# Nanobody recognition of an actinomycete ester cyclase

The surface covered by this nanobody, on an ester cyclase from Actinomycetes, is assembled from several loops, portions of helices and a short stretch of strand. All structures and binding effects described here were computed rather than measured, and may be mistaken.

Target sequence: MPQESELKTRVRQVWHAVWDDGDVDALDSLLADDFERTAHGSTHPLSAAEFKDAVRTTREAFPDLTTTVEDLIEQDGHLAIYWSSTGTHRNEFFGVPATNRQVNTYGSNFCTFTDGRLSKERVTWDPRQLLTALGITSLGDD

Starting nanobody: QVQLQESGGGLVQPGGSLRLSCAASGTILSNNTVGWYRQAPGKERELVASIIFFGIIVYAESVEGRFTISRDNVKNTLYLQMNSLKPEDTAMYYCRDFLTGSWGQGTQVTVSS

The predicted pose of the binder on its target:
């Protein structure tokens, strides 16, 4: 059986600790000092501290959140994470009031590692099921 | 340093109108999820209106049809137009940037006969 790289194994372990268990300080073993995360729909990068707060906020909004790392692809200091998640929207999520509906979503993170540490992460995710749970079937600010 | 400054509150009669403003510095409102909250004495803060990702606008049920949220990207300012005001709309109104979690200082709206 092909053996996963040490990097992929470490990412799976940190992902589980952070998202499934809420141990956001597990990120300290992975993140570079100058870590930046660009979230979907925003051009303001998050620091490590802001990302930890975003995880806490997400887990509060979806207290039954369950995540899955579906696949990991690594090349030349880059790592792509394909993931899915399921949760019930019980509290405010970045300005979206609670809908009390189950939300299934998926996305990908494009990660850059520098000196063995995660220095940049760009996140793209599929908002359709969250928007459908809110009753939104079209987009626009008109 | 994100700074949010609300203005436009005051005393109005039931049925009246007010327009709240939230001037932002240290952030660009067009890039952020932003909104208005209110807090009546002895109650928790509640969401009134927000502009979320993709420019989608969300209103609390209690204000839908009466309040309109908007933003002016040139002035970097968020607005709340409040029409058909009721005594139950009396509260301190706060502007919030959801990306950073930042709050303004608040502006008082009082609706009484």
């Amino acid at each position: 059986m092909p053996q996963e790289s040490e990097l992929k194994t470490r990412v799976r372990q940190v992902w589980h600790a952070v998202w499934d268990d809420g141990d956001v300080d597990a990120l300290d073993s992975l993140l570079a000092d100058d870590f930046e995360r660009t979230a979907h729909g925003s051009t303001h990068p998050l620091s490590a501290a802001e990302f930890k707060d975003a995880v806490r906020t997400t887990r509060e909004a979806f207290p039954d959140l369950t995540t899955t790392v579906e696949d990991l692809i690594e090349q030349d200091g880059h790592l792509a994470i394909y993931w899915s998640s399921t949760g019930t929207h019980r509290n405010e999520f970045f300005g979206v009031p609670a809908t009390n509906r189950q939300v299934n979503t998926y996305g990908s993170n494009f990660c850059t590692f520098t000196d063995g540490r995660l220095s940049k992460e760009r996140v793209t995710w599929d908002p359709r099921q969250l928007l459908t749970a809110l009753g939104i079937t079209s987009l626009g600010d008109d | 340093q994100v700074q949010l400054q609300e203005s436009g509150g005051g005393l109005v009669q039931p049925g009246g109108s007010l327009r709240l403003s939230c001037a932002a510095s240290g952030t660009i409102l067009s890039n952020n999820t932003v909104g208005w909250y209110r807090q009546a004495p002895g109650k928790e803060r509640e969401l009134v209106a927000s502009i979320i990702f993709f420019g989608i606008i969300v209103y609390a049920e209690s204000v839908e049809g009466r309040f309109t949220i908007s933003r002016d990207n040139v002035k970097n300012t968020l607005y709340l137009q409040m029409n058909s005001l009721k005594p139950e709309d009396t509260a301190m109104y706060y502007c919030r940037d959801f990306l950073t979690g930042s709050w303004g200082q608040g502006t008082q709206v009082t609706v009484s006969s």

Numbering runs sequentially along each chain, not by an antibody convention. Every replacement was made in the binder, on the running best, and the contact partners named belong to the target.

## 1. Phe54→Val and Leu99→Thr

The first candidate shrank one side chain in CDR2 and made another polar in CDR3. The starting design had no reliable pose, so neither had known partners. Predicted binding deteriorated after these replacements. The candidate also lacked a dependable pose, leaving no structural explanation.

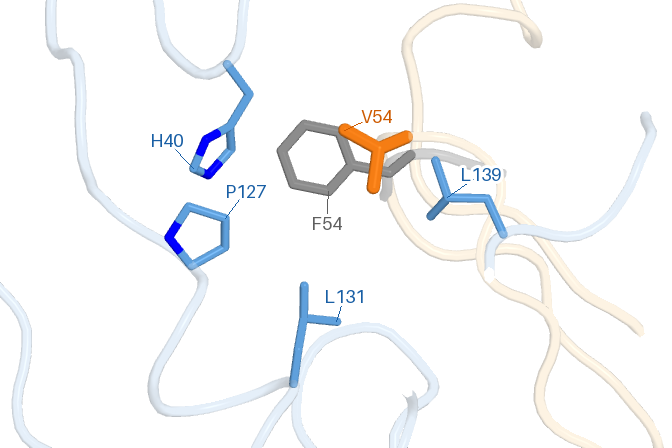
Phe54→Val near target His40, Pro127, Leu131 and Leu139, with the old side chain gray, the new one orange and target residues blue. Only one of the repeated predictions is pictured each time, with dashes for its possible hydrogen bonds; only those that persist from model to model count as bonds in the text.

## 2. Phe98→Leu and Leu99→Tyr

These CDR3 neighbors likewise had no assignable contacts. Exchanging them improved predicted binding, and the candidate became the running best. A defined pose emerged, with Leu98 against Phe94 and Gly95. Tyr99 lay on Ser42, His44 and Leu46 and hydrogen-bonded to the His44 backbone. A ring with a polar tip plausibly suited this loop, although the two replacements were not separated.

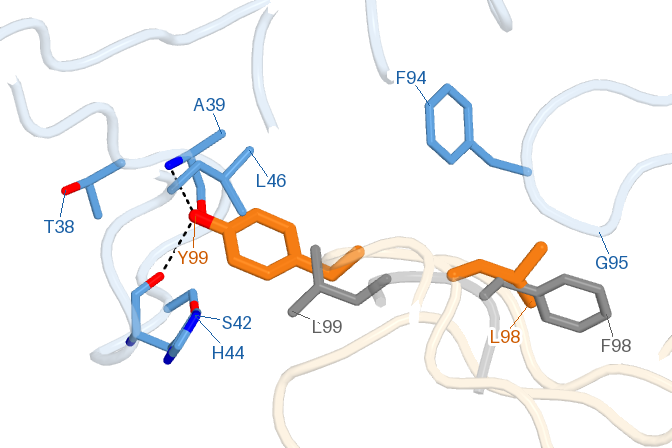
Leu99→Tyr and Phe98→Leu beside target Ser42, His44, Leu46, Phe94 and Gly95.

## 3. Gly26→Asn, Ile56→Pro and Tyr99→Arg

Gly26 in CDR1 grazed His44, Ile56 in CDR2 rested on Leu131, Ile136 and Leu139, and Tyr99 held the His44 loop. The predicted consequence of replacing all three was much worse binding. No reliable pose remained. Proline may have distorted CDR2, or flexible, charged arginine may have been a poor substitute for the ring.

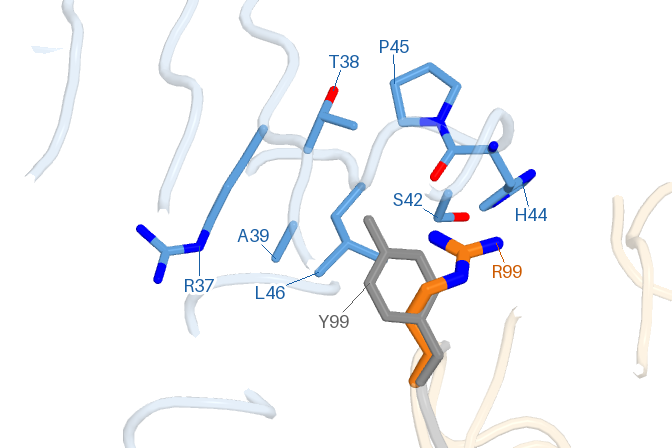
Tyr99→Arg, laid onto the earlier design's pose, near target Ser42, His44 and Leu46.

## 4. Ile56→Tyr and Gly101→Asn

Ile56 occupied the hydrophobic patch around Ile136, while Gly101 in CDR3 had no steady partner. Modelled binding deteriorated sharply after both were enlarged. The pose became uncertain, and the contacts did not reveal why.

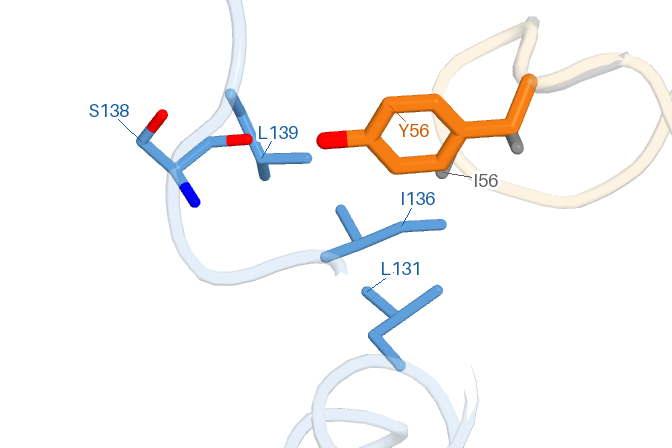
Ile56→Tyr, superimposed on the earlier pose, beside target Leu131, Ile136 and Leu139.

## 5. Phe54→Pro, Tyr99→Arg and Thr100→Trp

Phe54 touched Pro127 and Leu139, and Tyr99 and its CDR3 neighbor Thr100 both met His44. These replacements greatly weakened predicted binding, and no pose could be trusted. Arg99 had now appeared in two such candidates, which cast suspicion on it, though each also introduced a proline into CDR2.

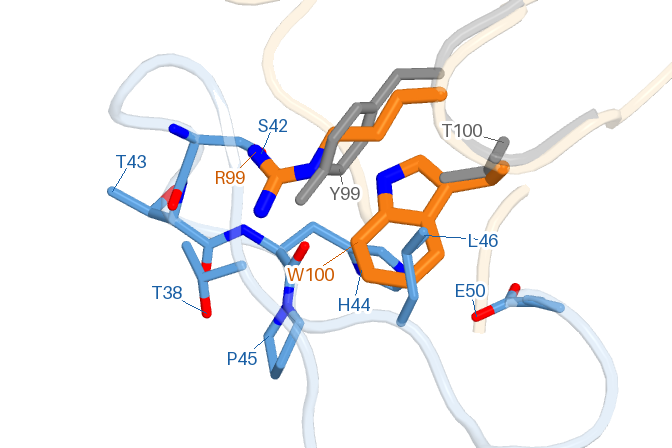
Tyr99→Arg and Thr100→Trp, placed on the earlier pose, near target Ser42, His44 and Leu46.

## 6. Ile28→Gly and Leu98→Val

Ile28 in CDR1 only brushed Thr43, and Leu98 lay against Phe94 and Gly95. For this pair, the prediction was better binding, and both replacements were carried forward. Gly28 had no steady contact and Val98 kept only Phe94. However, binder residues Thr33, Phe53 and Tyr99 now also reached Phe94, while Phe53 left Leu130. Smaller side chains may have let the loops close around that target ring.

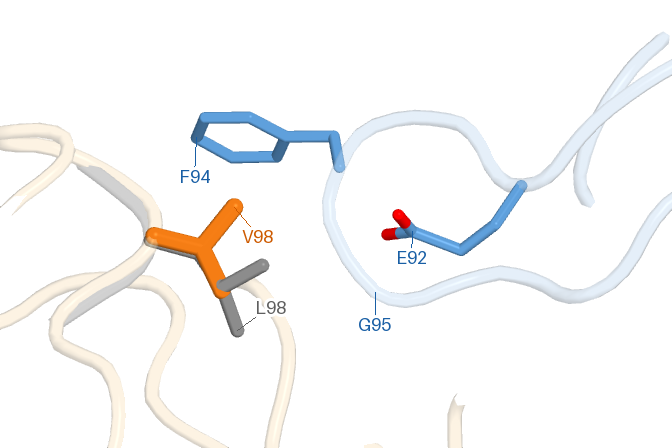
Leu98→Val beside target Glu92, Phe94 and Gly95.

## 7. Phe54→Tyr and Arg96→Phe

Phe54 touched Leu139, and Arg96 in CDR3 formed a salt bridge with Glu92. Computed binding deteriorated greatly after the two replacements, and the pose was no longer defined. Phenylalanine cannot pair with a carboxylate, so the missing salt bridge was a likely cause, though not an isolated one.

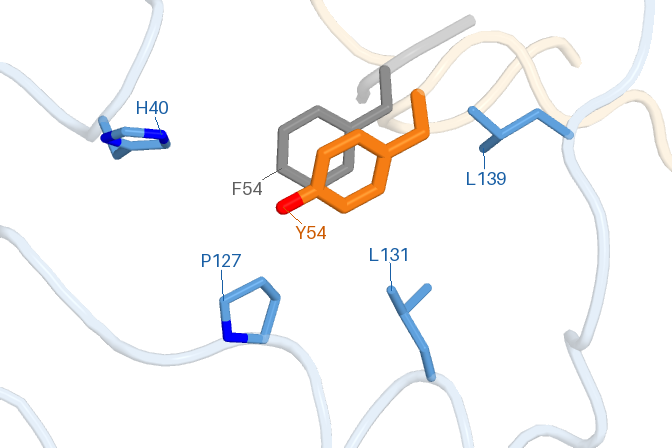
Phe54→Tyr near target His40, Pro127, Leu131 and Leu139.

## 8. Asn31→Leu and Tyr99→Asn

Asn31 in CDR1 hydrogen-bonded to Ser42. Tyr99 bonded to the backbone of Ala39 and His44 and lay against both, as well as Ser42, Leu46 and Phe94. Replacing the two severely weakened predicted binding and left no credible pose. Leucine's side chain cannot hydrogen-bond and asparagine lacks tyrosine's reach, so both probably loosened the hold on the same target loop.

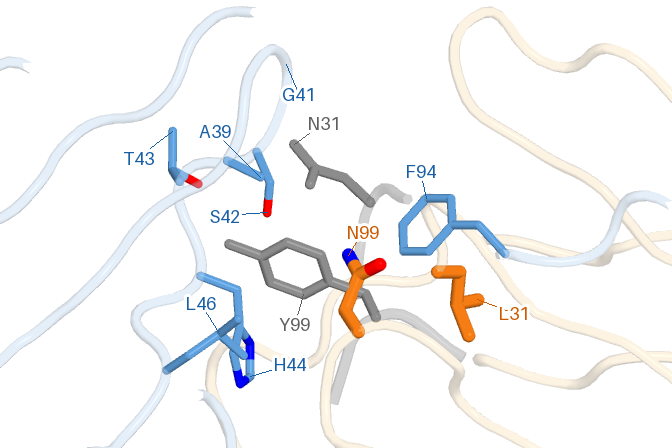
Tyr99→Asn and Asn31→Leu, overlaid on the earlier pose, near target Ala39, Ser42 and His44.

## 9. Val34→Met, Ile56→Tyr and Val98→Tyr

Val34 in CDR1 had no steady partner, Ile56 still covered its hydrophobic patch, and Val98 touched Phe94. The expected result of enlarging all three was far worse binding. Without a reliable pose, no single residue could be blamed.

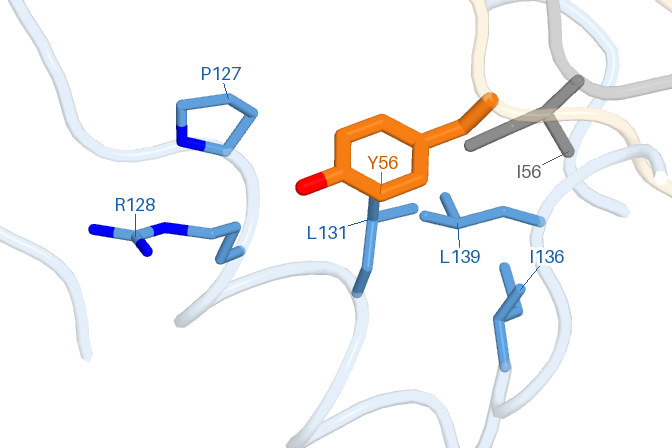
Ile56→Tyr near target Leu131, Ile136 and Leu139.

## 10. Phe53→Leu, Phe54→Tyr and Val58→Ser

Within CDR2, Phe53 contacted Phe94, Pro127 and Leu131, Phe54 touched Leu139, and Val58 rested on Pro97. Predicted binding deteriorated after these replacements. Leu53 exchanged Leu131 for Trp125, Tyr54 added Pro127 and Leu131, and Ser58 merely skimmed Gly95 and Pro97. Reduced hydrophobic bulk at 53 and 58 may have been the cost. The pose survived with Tyr54, strengthening the suspicion against Arg96→Phe in candidate 7.

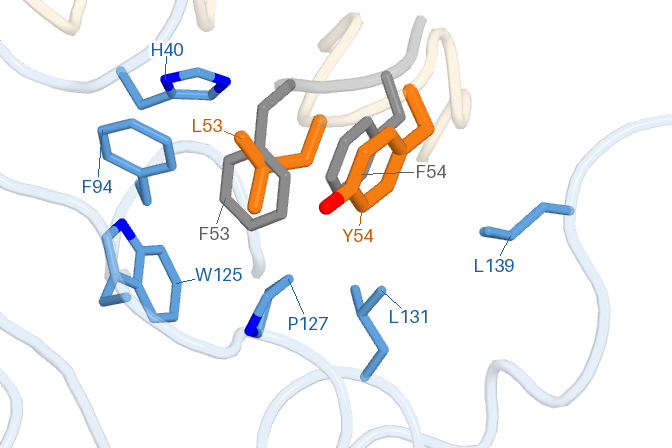
Phe53→Leu and Phe54→Tyr among target Phe94, Trp125, Pro127 and Leu131.

## 11. Ile56→Tyr, Val98→Tyr and Gly101→Asn

Ile56 lay on Leu131, Ile136 and Leu139, Val98 on Phe94, and Gly101 had no stable contact. Together the replacements improved predicted binding, giving a new running best. Tyr56 kept Ile136, Tyr98 covered Phe94 and Gly95, and Asn101 hydrogen-bonded to Asp53. Binder Thr27 also gained a bond to His44, while binder Leu47 left Gly95 and Pro97.

Each replacement had appeared in candidate 4 or 9, both of which fared poorly. Their value evidently depended on context, perhaps with the ring at 98 and the bond at 101 steadying CDR3 together.

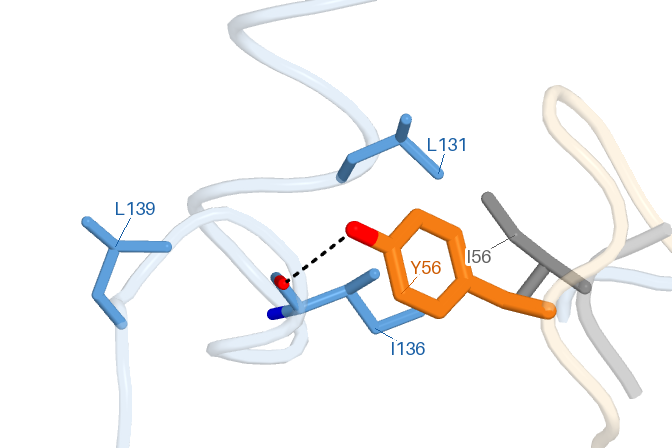
Ile56→Tyr against target Leu131, Ile136 and Leu139.

## 12. Thr27→Gly, Gly28→Asn and Tyr98→His

Thr27 in CDR1 packed against and hydrogen-bonded to His44, Gly28 had no steady partner, and Tyr98 covered Phe94 and Gly95. Here the calculation indicated worse binding. Gly27 scarcely reached His44, and Asn28 found no lasting contact. His98 kept both partners and added a bond to the Gly95 backbone. That gain apparently did not offset the looser grip on His44 or the smaller, more polar ring.

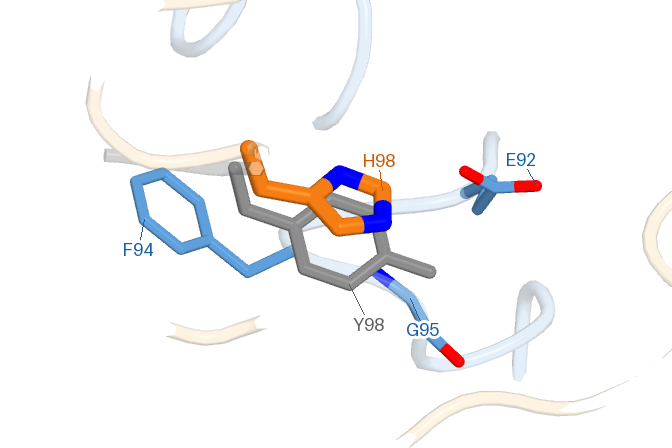
Tyr98→His beside target Glu92, Phe94 and Gly95.

## 13. Thr33→Pro, Val34→Met and Phe54→Leu

Thr33 in CDR1 touched Phe94, Val34 had no steady contact, and Phe54 lay on Pro127 and Leu131. Modelled binding improved after these replacements, and all three were retained. Pro33 kept Phe94, Met34 remained without a partner, and Leu54 added Arg128.

CDR1 also engaged differently. Thr27 now bonded to His44 through its backbone, the Gly28 backbone bonded to Ser42, and Leu29 met His44. Proline may have fixed a favorable loop shape, but its contribution was not isolated.

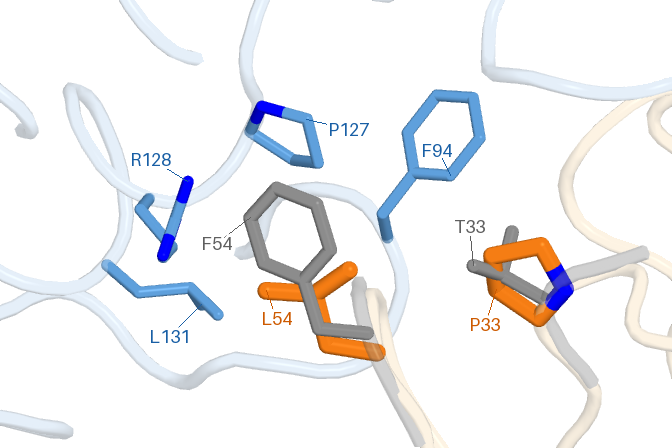
Phe54→Leu and Thr33→Pro with target Phe94, Pro127, Arg128 and Leu131.

## 14. Tyr56→Phe and Tyr99→Phe

In the running best, Tyr56 lay on Leu131, Ile136 and Thr137 and hydrogen-bonded to Thr137. Tyr99 bonded to the backbone of Arg37, Ala39 and His44, amid Ala39, His40, Ser42, His44 and Leu46. Removing both hydroxyls greatly weakened predicted binding. Phe56 lost its bond but extended its packing to Ser138 and Leu139. Phe99 left its site and touched only Phe94, suggesting that the hydroxyl had held the ring in place.

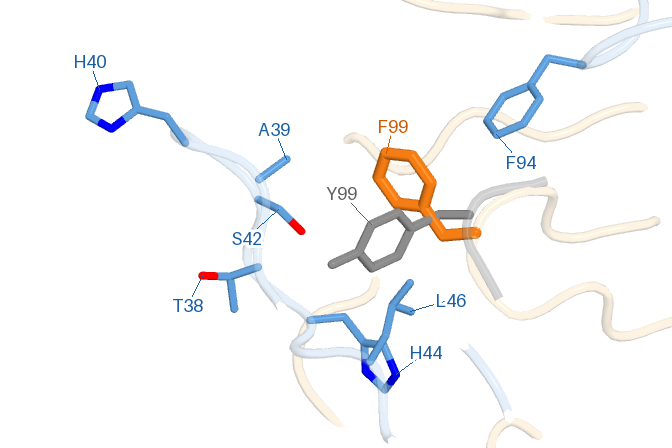
Tyr99→Phe near target Ala39, His44, Leu46 and Phe94.

## 15. Ile52→Val and Tyr99→Phe

Ile52 in CDR2 contacted Gly95, Val96 and Ile136, and Tyr99 made its backbone bonds. The predicted consequence of trimming both was much worse binding. Val52 lost Ile136, and Phe99 touched only Ser42 and Phe94. As in candidate 14, binder Gly28 and Leu29 lost their contacts with Ser42 and His44. The repetition pointed to the Tyr99 hydroxyl, although it was never removed alone.

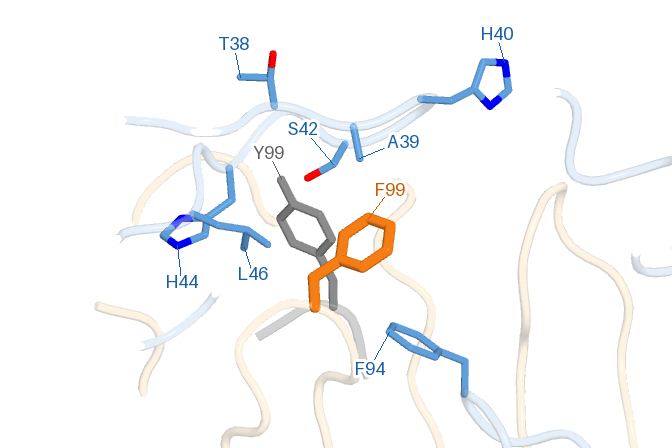
Tyr99→Phe beside target Ala39, Ser42, His44 and Phe94.

## 16. Tyr56→Lys and Tyr98→Met

Tyr56 covered Leu131 and Ile136 and bonded to Thr137, while Tyr98 lay on Phe94 and Gly95. Computed binding deteriorated after both rings were replaced. Met98 preserved its partners, but Lys56 touched only Leu139. A charged side chain probably suited this largely hydrophobic patch poorly.

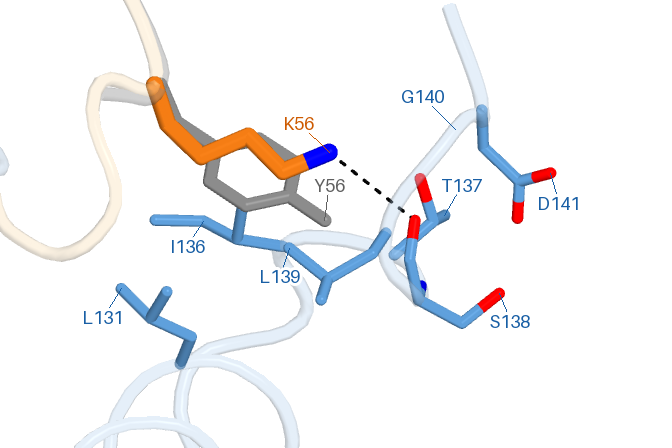
Tyr56→Lys near target Leu131, Ile136, Thr137 and Leu139.

## The best design and what the target favors

Candidate 13 was the best overall, with a confidently modelled interface and far better predicted binding than the start. It carried Gly28, Pro33, Met34, Leu54, Tyr56, Tyr98, Tyr99 and Asn101.

Final sequence: QVQLQESGGGLVQPGGSLRLSCAASGTGLSNNPMGWYRQAPGKERELVASIIFLGYIVYAESVEGRFTISRDNVKNTLYLQMNSLKPEDTAMYYCRDYYTNSWGQGTQVTVSS

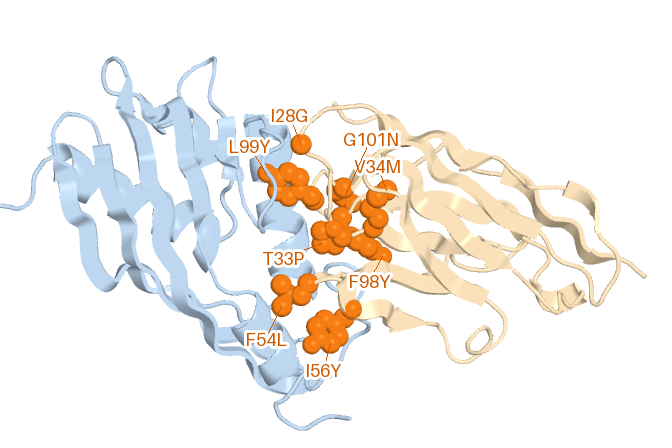
The final complex, with the target pale blue, the binder pale orange and side chains that differ from the start as orange spheres.

The predictions favored, above all, tyrosine at binder position 99, with its ring against the target's Ala39–Leu46 loop and its hydroxyl available to the backbone. CDR1 supported it through backbone bonds to Ser42 and His44. Around target Phe94, Gly95 and Pro97, they favored close packing from Pro33, Ile52, Phe53, Val58 and Tyr98. The patch of target Pro127, Leu131 and Ile136 suited hydrophobic CDR2 side chains, including Phe53, Leu54 and Tyr56, the last also bonding to Thr137. Target acids Glu92 and Asp53 were met by binder Arg96 and Asn101, respectively.

The predictions argued against giving up Tyr99 or the Arg96 salt bridge, introducing proline at 54 or 56, placing lysine at 56, or shrinking the side chains at 53 and 58. Since every candidate combined replacements, these preferences remain inferences, and a residue disfavored in one combination may serve well in another.